A glutamate on a helix of Staphylococcus aureus DNA-directed RNA polymerase subunit epsilon sits at the heart of this binding site, where both chains of an antibody Fv meet it. All structures here, and all verdicts on binding, are computed rather than measured.

Target: MAVFKVFYQHNRDEVIVRENTQSLYVEAQTEEQVRRYLKDRNFNIEFITKLEGAHLDYEKENSEHFNVEIAK

Starting Fv: VH: QVQLVQSGAEVKKPGASVKVSCKASGYTSTNNRMHWVRQAPGQGLEWMGRILGPDDDTKYAPRLQDRVTMTRDTSTSTVYMELSSLRSEDTAVYYCARRRRSGGRTRLVWGQGTTVTVSS VL: DVVMTQSPLSLPVTLGQPASISCKSSQSLLLIEDIYLLNWFQQRPGQSPRRLIYKASSRDSGVPDRFSGSGSGTDFTLKISRVEAEDVGVYYCMQSLIPPYTFGQGTRLEIK

The predicted pose of the binder on its target:
């Protein structure tokens, strides 16, 4: 199991603006499982990055909304 | 305006424990993220550890991890640092600090410090 | 532990003149890409520390623009473009990449 940071925009937004990129955190075994978990959310996923080591610690300590969803 | 208000100065004997509190004043937050840093007289700064909400995720400096415990009470917006088996080298000012965001800007807010003196 | 080494340890400065403090880490402070987890703190006499710079070059909210940070890898610099009387104090660098987070030994800035 690993934590992934997902960068996305909502598909219902007709204007693509980079300032509208949002992020969320998902715990899963693989990036594929993350994409499967999110498939019904109406997201335009821009990219997914695996968080580990110091990068994960940084996100925990500095993200205002570090709330990890569990993919099942 | 946010302040971190720490408990008052303490004098302890070797072998005792001390529990220092750090309360957010001026607003209530359920997501207390707190670092603890200490400074012995005439010395530099030493990071002791930190606690993160909501899961009470703790990380301690290895030199202290068998003696330090950090906890939080969300109902009072208070974080505690307890140091046990006190030694004379634990004499220091103990600070809490946390990150504050406002409108995309950030700064680090510090408590006023708590002097703990360990003497026989 | 990551060792942080500051120089100079004592820095007498004339009011209105620039000041520069060096900080070297025993290993790279790179988090990802061009982000380095190096922080600068100021401690005025009798006061709590105050963060000036985070991520090597980002100023904390409310910090005057005469303070700037730069550097990468293991070598970092804090600059004060024009020293003012209220800048007297001790300055610390700190790495926040690898626990335990560690500080430099401090640089005492004085007005001469």
């Amino acid at each position: 199991m690993a934590v992934f940071k997902v960068f996305y925009q909502h598909n219902r937004d007709e204007v693509i603006v980079r300032e509208n990129t949002q992020s969320l955190y998902v715990e899963a075994q693989t990036e594929e499982q993350v994409r499967r978990y999110l498939k019904d959310r109406n997201f335009n996923i821009e990219f997914i990055t695996k968080l580990e080591g110091a990068h994960l610690d940084y996100e925990k300590e500095n993200s205002e909304h570090f709330n990890v969803e569990i993919a099942k | 305006q946010v302040q971190l208000v720490q408990s008052g100065a303490e004098v302890k004997k070797p072998g005792a424990s001390v529990k220092v509190s750090c309360k957010a004043s001026g607003y209530t937050s359920t997501n207390n993220r707190m670092h603890w840093v200490r400074q012995a007289p005439g010395q530099g700064l030493e990071w002791m550890g930190r606690i993160l909400g909501p899961d009470d995720d703790t990380k301690y400096a290895p030199r202290l991890q068998d003696r330090v415990t950090m906890t939080r009470d969300t109902s009072t917006s208070t974080v505690y640092m307890e140091l046990s088996s006190l030694r004379s080298e634990d004499t220091a000012v103990y600070y809490c600090a946390r990150r504050r965001r406002s409108g995309g800007r950030t700064r680090l807010v510090w408590g006023q410090g708590t002097t703990v003196t360990v003497s026989s | 532990d990551v060792v942080m080494t500051q120089s100079p340890l004592s820095l007498p400065v004339t009011l209105g003149q620039p000041a520069s403090i060096s900080c070297k880490s025993s290993q790279s402070l790179l988090l990802i890409e061009d982000i380095y987890l190096l922080n600068w703190f100021q401690q005025r006499p009798g006061q709590s520390p105050r963060r000036l710079i985070y991520k090597a070059s980002s100023r904390d909210s409310g910090v005057p623009d005469r303070f700037s940070g730069s550097g990468s890898g293991t070598d970092f610099t804090l600059k004060i473009s024009r020293v003012e009387a209220e800048d007297v104090g001790v300055y610390y660098c700190m790495q926040s990449l690898i626990p335990p987070y560690t500080f430099g030994q401090g640089t005492r800035l004085e007005i001469k």

H: and L: mark the binder's heavy and light chains, each numbered sequentially; target residues have no prefix. Initially, that glutamate, E61, forms a salt bridge with H:R50 and a hydrogen bond with L:Y101. The heavy chain also pairs charges with D57, K60 and E64, while aliphatic light-chain residues cover A54, H55 and Y58. Each variant builds on the baseline, the best design so far.

## Variant 1

Problem: Are N to E at position H:31, L to Y at H:108, L to V at L:29 and I to L at L:35 harmful or helpful to the complex?

Solution: Neither; the prediction is roughly neutral, and the baseline stays. H:N31 only grazes E64, and the other three original residues make no steady contact. The new pose is too uncertain to interpret.

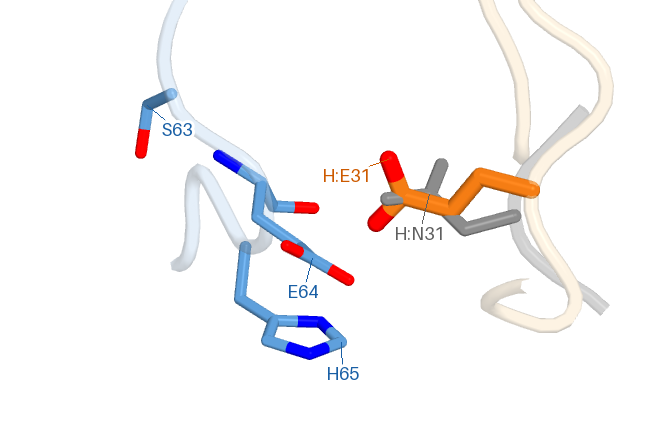
N to E at H:31 near S63, E64 and H65, with the old side chain gray, the new one orange and target residues blue. Throughout, dashed lines are the polar contacts of just the one model drawn; the discussion ignores those that don't recur across predictions.

## Variant 2

Problem: Would dropping the variant with N to I at position H:32, I to E at L:32, and I to L at both L:35 and L:98 mean missing a better binder?

Solution: No, predicted binding is about the same. In CDR-L1, L:I32 rests against H55, whereas the glutamate only brushes it. The other swaps lie off the interface. Small gains elsewhere, including a hydrogen bond from the L:L31 backbone to H55, may compensate.

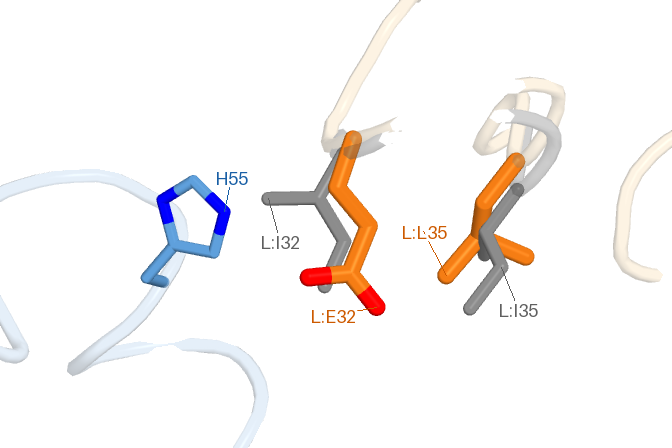
I to E at L:32 and I to L at L:35, with H55.

## Variant 3

Problem: Is combining R to N at position H:50, D to W at H:57, K to A at H:59 and R to N at H:101 an upgrade?

Solution: No, a predicted downgrade. The original residues form salt bridges with E61, K60, D57 and E64, respectively, and every replacement is uncharged. Lost charge pairing is the likely cause, though the new pose is unreliable and no single swap can be blamed.

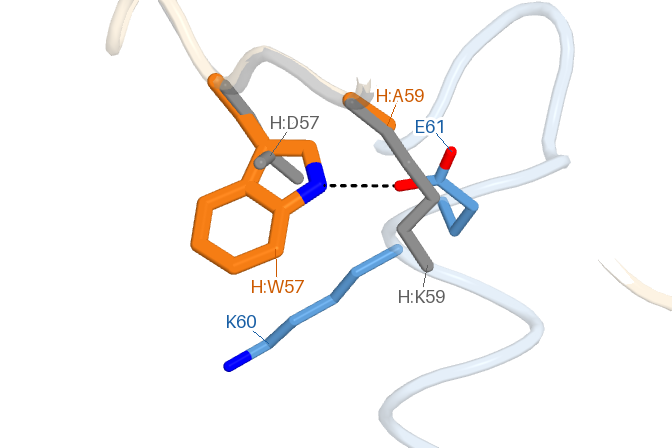
D to W at H:57 and K to A at H:59 near K60 and E61, with the old binder laid onto the new pose.

## Variant 4

Problem: Do T to G at position H:30, R to K at H:101, S to A at H:102 and I to E at L:32 harm or help?

Solution: Neither; they are computed to be roughly neutral. Of the original residues, only H:R101 and L:I32 hold the target, at E64 and H55. Lysine preserves the positive charge that suits E64, but no dependable pose shows whether they pair.

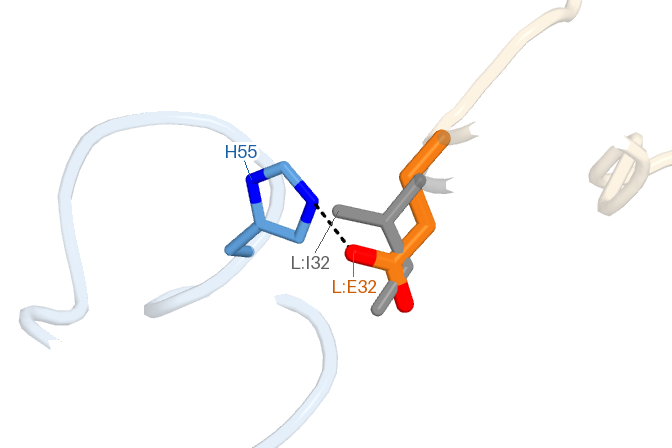
I to E at L:32, with H55.

## Variant 5

Problem: Would passing over R to K at position H:101, T to V at H:106 and I to L at L:98 mean missing a better binder?

Solution: Yes, keep them; predicted binding improves, and this becomes the baseline. In CDR-H3, H:K101 still lies against E64 but lacks the arginine's salt bridge. The other two positions make no steady contact before or after, so the contacts do not explain the gain.

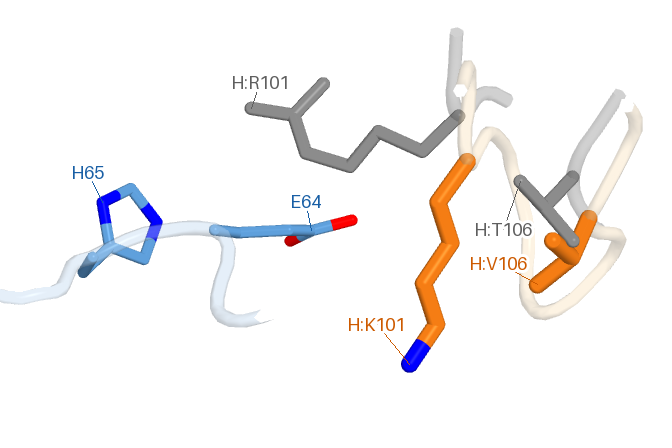
R to K at H:101 and T to V at H:106, with E64 and H65.

## Variant 6

Problem: Is S to V at position H:102 with P to H at L:99 an upgrade?

Solution: Yes, a predicted upgrade, and both swaps carry forward. Where the CDR-L3 proline has no steady contact, L:H99 leans on D57 and hydrogen-bonds to E61, although H:K59 loses its bridge to D57. Histidine's polar ring plausibly suits this acidic patch. Position H:102 stays off the target, but its contribution cannot be separated.

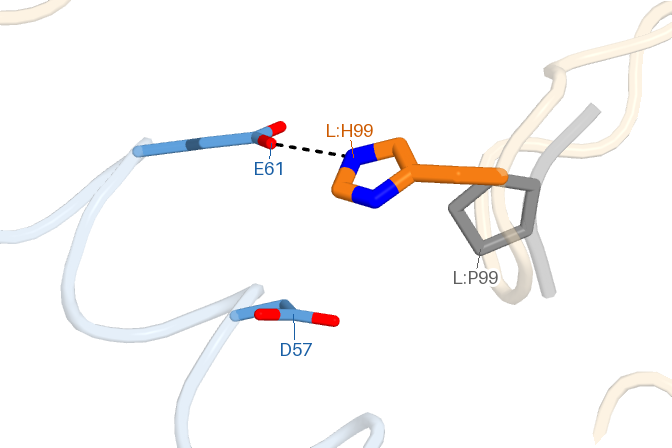
P to H at L:99, with D57 and E61.

## Variant 7

Problem: Are N to P at position H:32, I to E at L:32 and H to F at L:99 harmful or helpful?

Solution: Harmful, by a large predicted margin. Phenylalanine cannot replace the hydrogen bond from L:H99 to E61, and proline may distort CDR-H1. Without a trustworthy pose, both reasons are conjecture. L:E32 is a weaker suspect, having appeared in neutral variants.

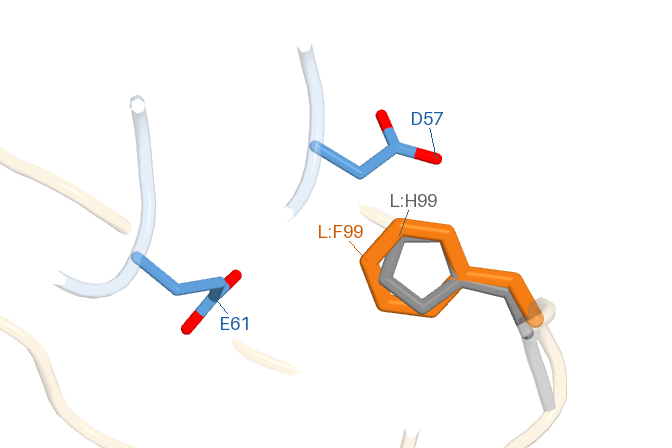
H to F at L:99, with D57 and E61.

## Variant 8

Problem: Would discarding R to H at position H:33 with Y to K at L:101 cost us a better binder?

Solution: No, it is expected to bind about the same. H:R33 hydrogen-bonds to the K60 and S63 backbone, which the shorter histidine only skims. L:K101 replaces tyrosine's hydrogen bond to E61 with a salt bridge. Elsewhere, H:K59 regains D57, while H:D57 releases K60 and L:H99 loses its contacts. Gains and losses seem to cancel.

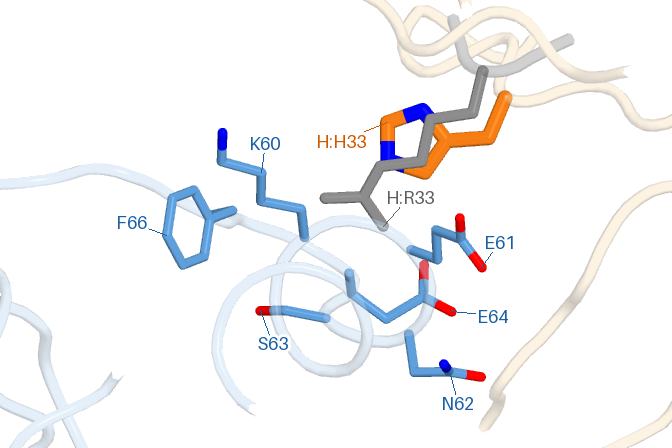
R to H at H:33, with K60 through E64 and F66.

## Variant 9

Problem: Do R to V at position H:33, R to K at H:105, I to S at L:32 and S to D at L:58 make an upgrade?

Solution: No, more of a sidegrade in the model. Valine gives up arginine's hydrogen bonds to the target backbone, but nearby H:N31 bonds to the backbone of K60 and E61, perhaps filling in. Position L:32 still grazes H55, and the other two remain out of contact.

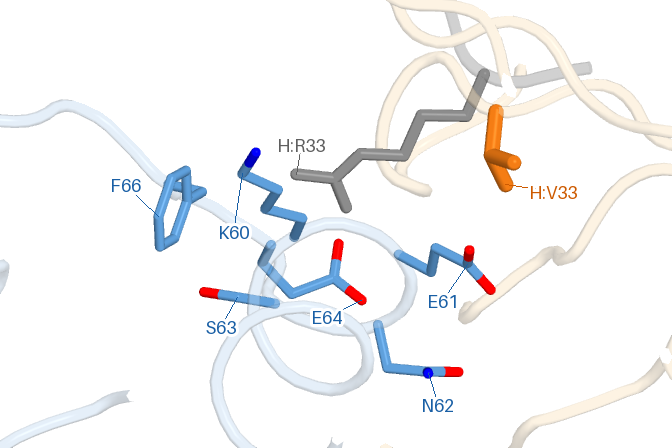
R to V at H:33, with K60 through E64 and F66.

## Variant 10

Problem: Do S to F at position H:29 and S to D at L:58 harm or help the complex?

Solution: Neither; predicted binding hardly moves. These CDR-H1 and CDR-L2 positions have no steady target contact before or after, so the added bulk and charge apparently find no partner.

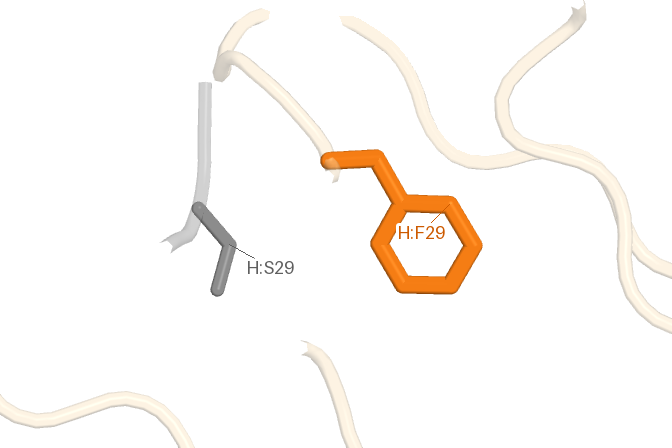
S to F at H:29, with the old binder laid onto the new pose and no target residue near enough to draw.

## Variant 11

Problem: Would leaving out N to H at position H:32, R to V at H:33, R to K at H:105 and I to E at L:32 mean missing a better binder?

Solution: No, computed binding is about level. L:E32 now hydrogen-bonds to H55, H:H32 brushes E64, and H:K105 stays clear. Against that, the H:R33 hydrogen bonds disappear, as does packing by H:L52 and L:Y101, which may offset the gain.

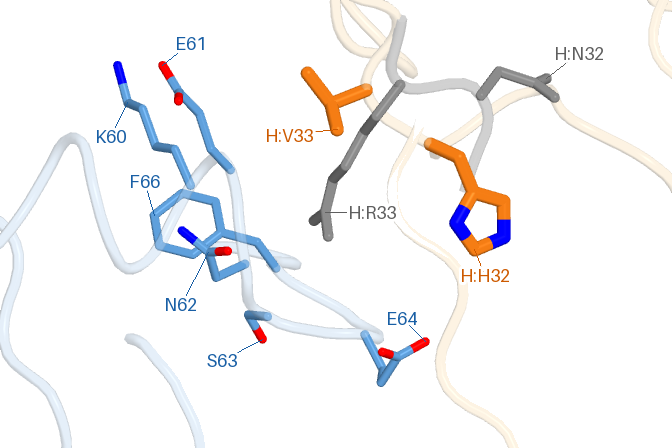
R to V at H:33 and N to H at H:32, with K60 through E64 and F66.

## Variant 12

Problem: Is combining R to V at position H:33, P to R at H:54, R to N at H:100 and D to G at L:34 an upgrade?

Solution: Yes, a predicted upgrade, and all four join the baseline. Unlike proline, the long H:R54 reaches from CDR-H2 to hydrogen-bond with N67. H:V33 loses the bonds to the target backbone but still sits against E61, and H:T30 gains hydrogen bonds to E64. The other two positions make no steady contact. Valine may let CDR-H1 settle closer, but earlier variants carrying it are neutral, so credit belongs to the combination.

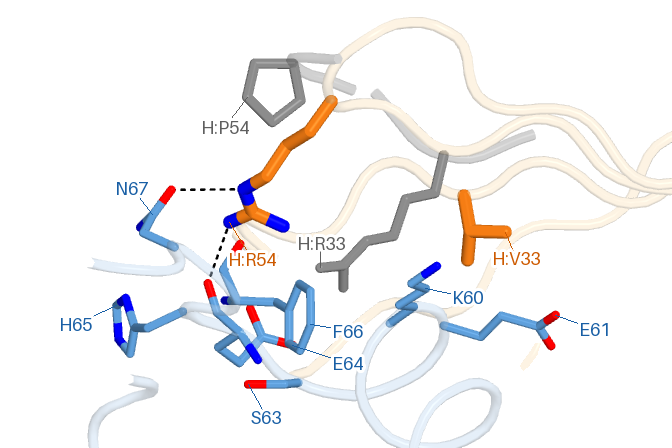
R to V at H:33 and P to R at H:54, with K60, E61 and S63 through N67.

## Variant 13

Problem: Are N to Q at position H:31, K to F at L:55 and L to F at L:98 harmful or helpful?

Solution: Harmful; predicted binding falls sharply. H:N31 hydrogen-bonds to the backbone of K60, E61 and S63. Glutamine, one methylene longer, bonds to N67 instead, and H:T30 loses E64. L:F55 presses more fully against Y58, while L:F98 loses a faint touch on A54. Disrupted CDR-H1 bonding is the likeliest cause, though no swap is isolated.

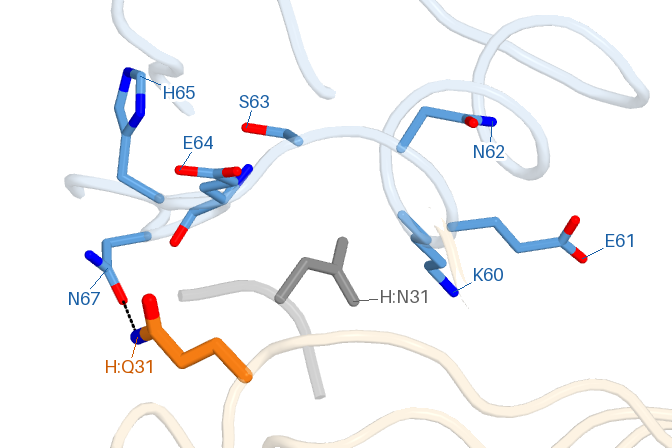
N to Q at H:31, with K60 through H65 and N67.

## Variant 14

Problem: Would dropping S to F at position H:29, V to R at H:33, R to P at H:54 and H to P at L:99 mean missing a better binder?

Solution: No, drop them; predicted binding declines. H:S29 hydrogen-bonds to E64 in this baseline, which phenylalanine cannot do. The prolines give up the bonds to N67 and E61, and H:T30 also releases E64. H:R33 grips the backbone from K60 to S63 and H:K59 regains D57, but apparently these do not repay the losses.

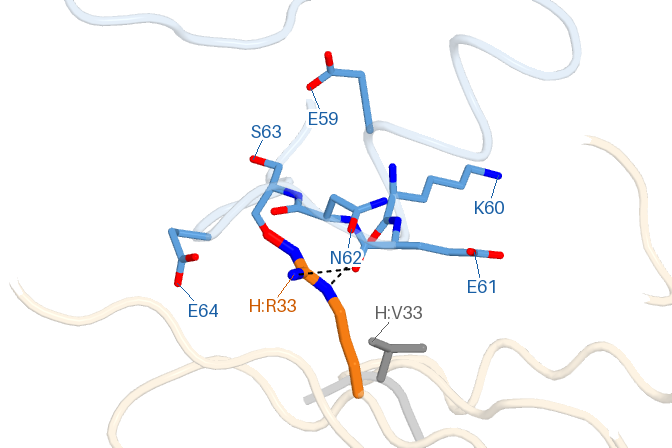
V to R at H:33, with E59 through E64.

## What this target wants

Variant 12, which also carries the swaps of variants 5 and 6, is the best overall. It is predicted to bind far better than the start, with moderate confidence in its interface.

Final Fv: VH: QVQLVQSGAEVKKPGASVKVSCKASGYTSTNNVMHWVRQAPGQGLEWMGRILGRDDDTKYAPRLQDRVTMTRDTSTSTVYMELSSLRSEDTAVYYCARRNKVGGRVRLVWGQGTTVTVSS VL: DVVMTQSPLSLPVTLGQPASISCKSSQSLLLIEGIYLLNWFQQRPGQSPRRLIYKASSRDSGVPDRFSGSGSGTDFTLKISRVEAEDVGVYYCMQSLLHPYTFGQGTRLEIK

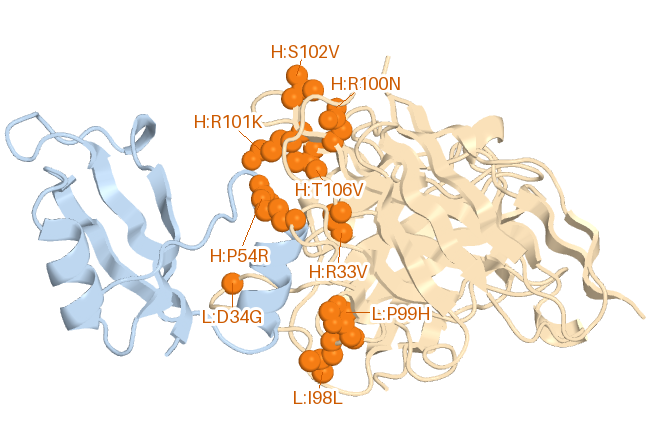
The final complex, with the target pale blue, the binder pale orange and side chains that differ from the start as orange spheres.

The predictions favor surrounding E61 with a positive charge at H:50, hydrogen-bonding rings at L:99 and L:101, and aliphatic packing at H:33 and H:52. They favor short polar side chains at H:29 through H:31 for E64 and the adjoining backbone, and a long donor at H:54 for N67. An acid at H:57 complements K60, basic residues at H:99 and H:101 meet E64, and leucines at L:31, L:37 and L:97 cover A54, H55 and Y58. Position L:32 appears tolerant.

Judging from combined swaps, the predictions argue against neutralizing the charged contacts together, lengthening H:N31 once it engages the backbone, placing proline at H:32, or removing the hydrogen-bonding side chains at H:54 and L:99.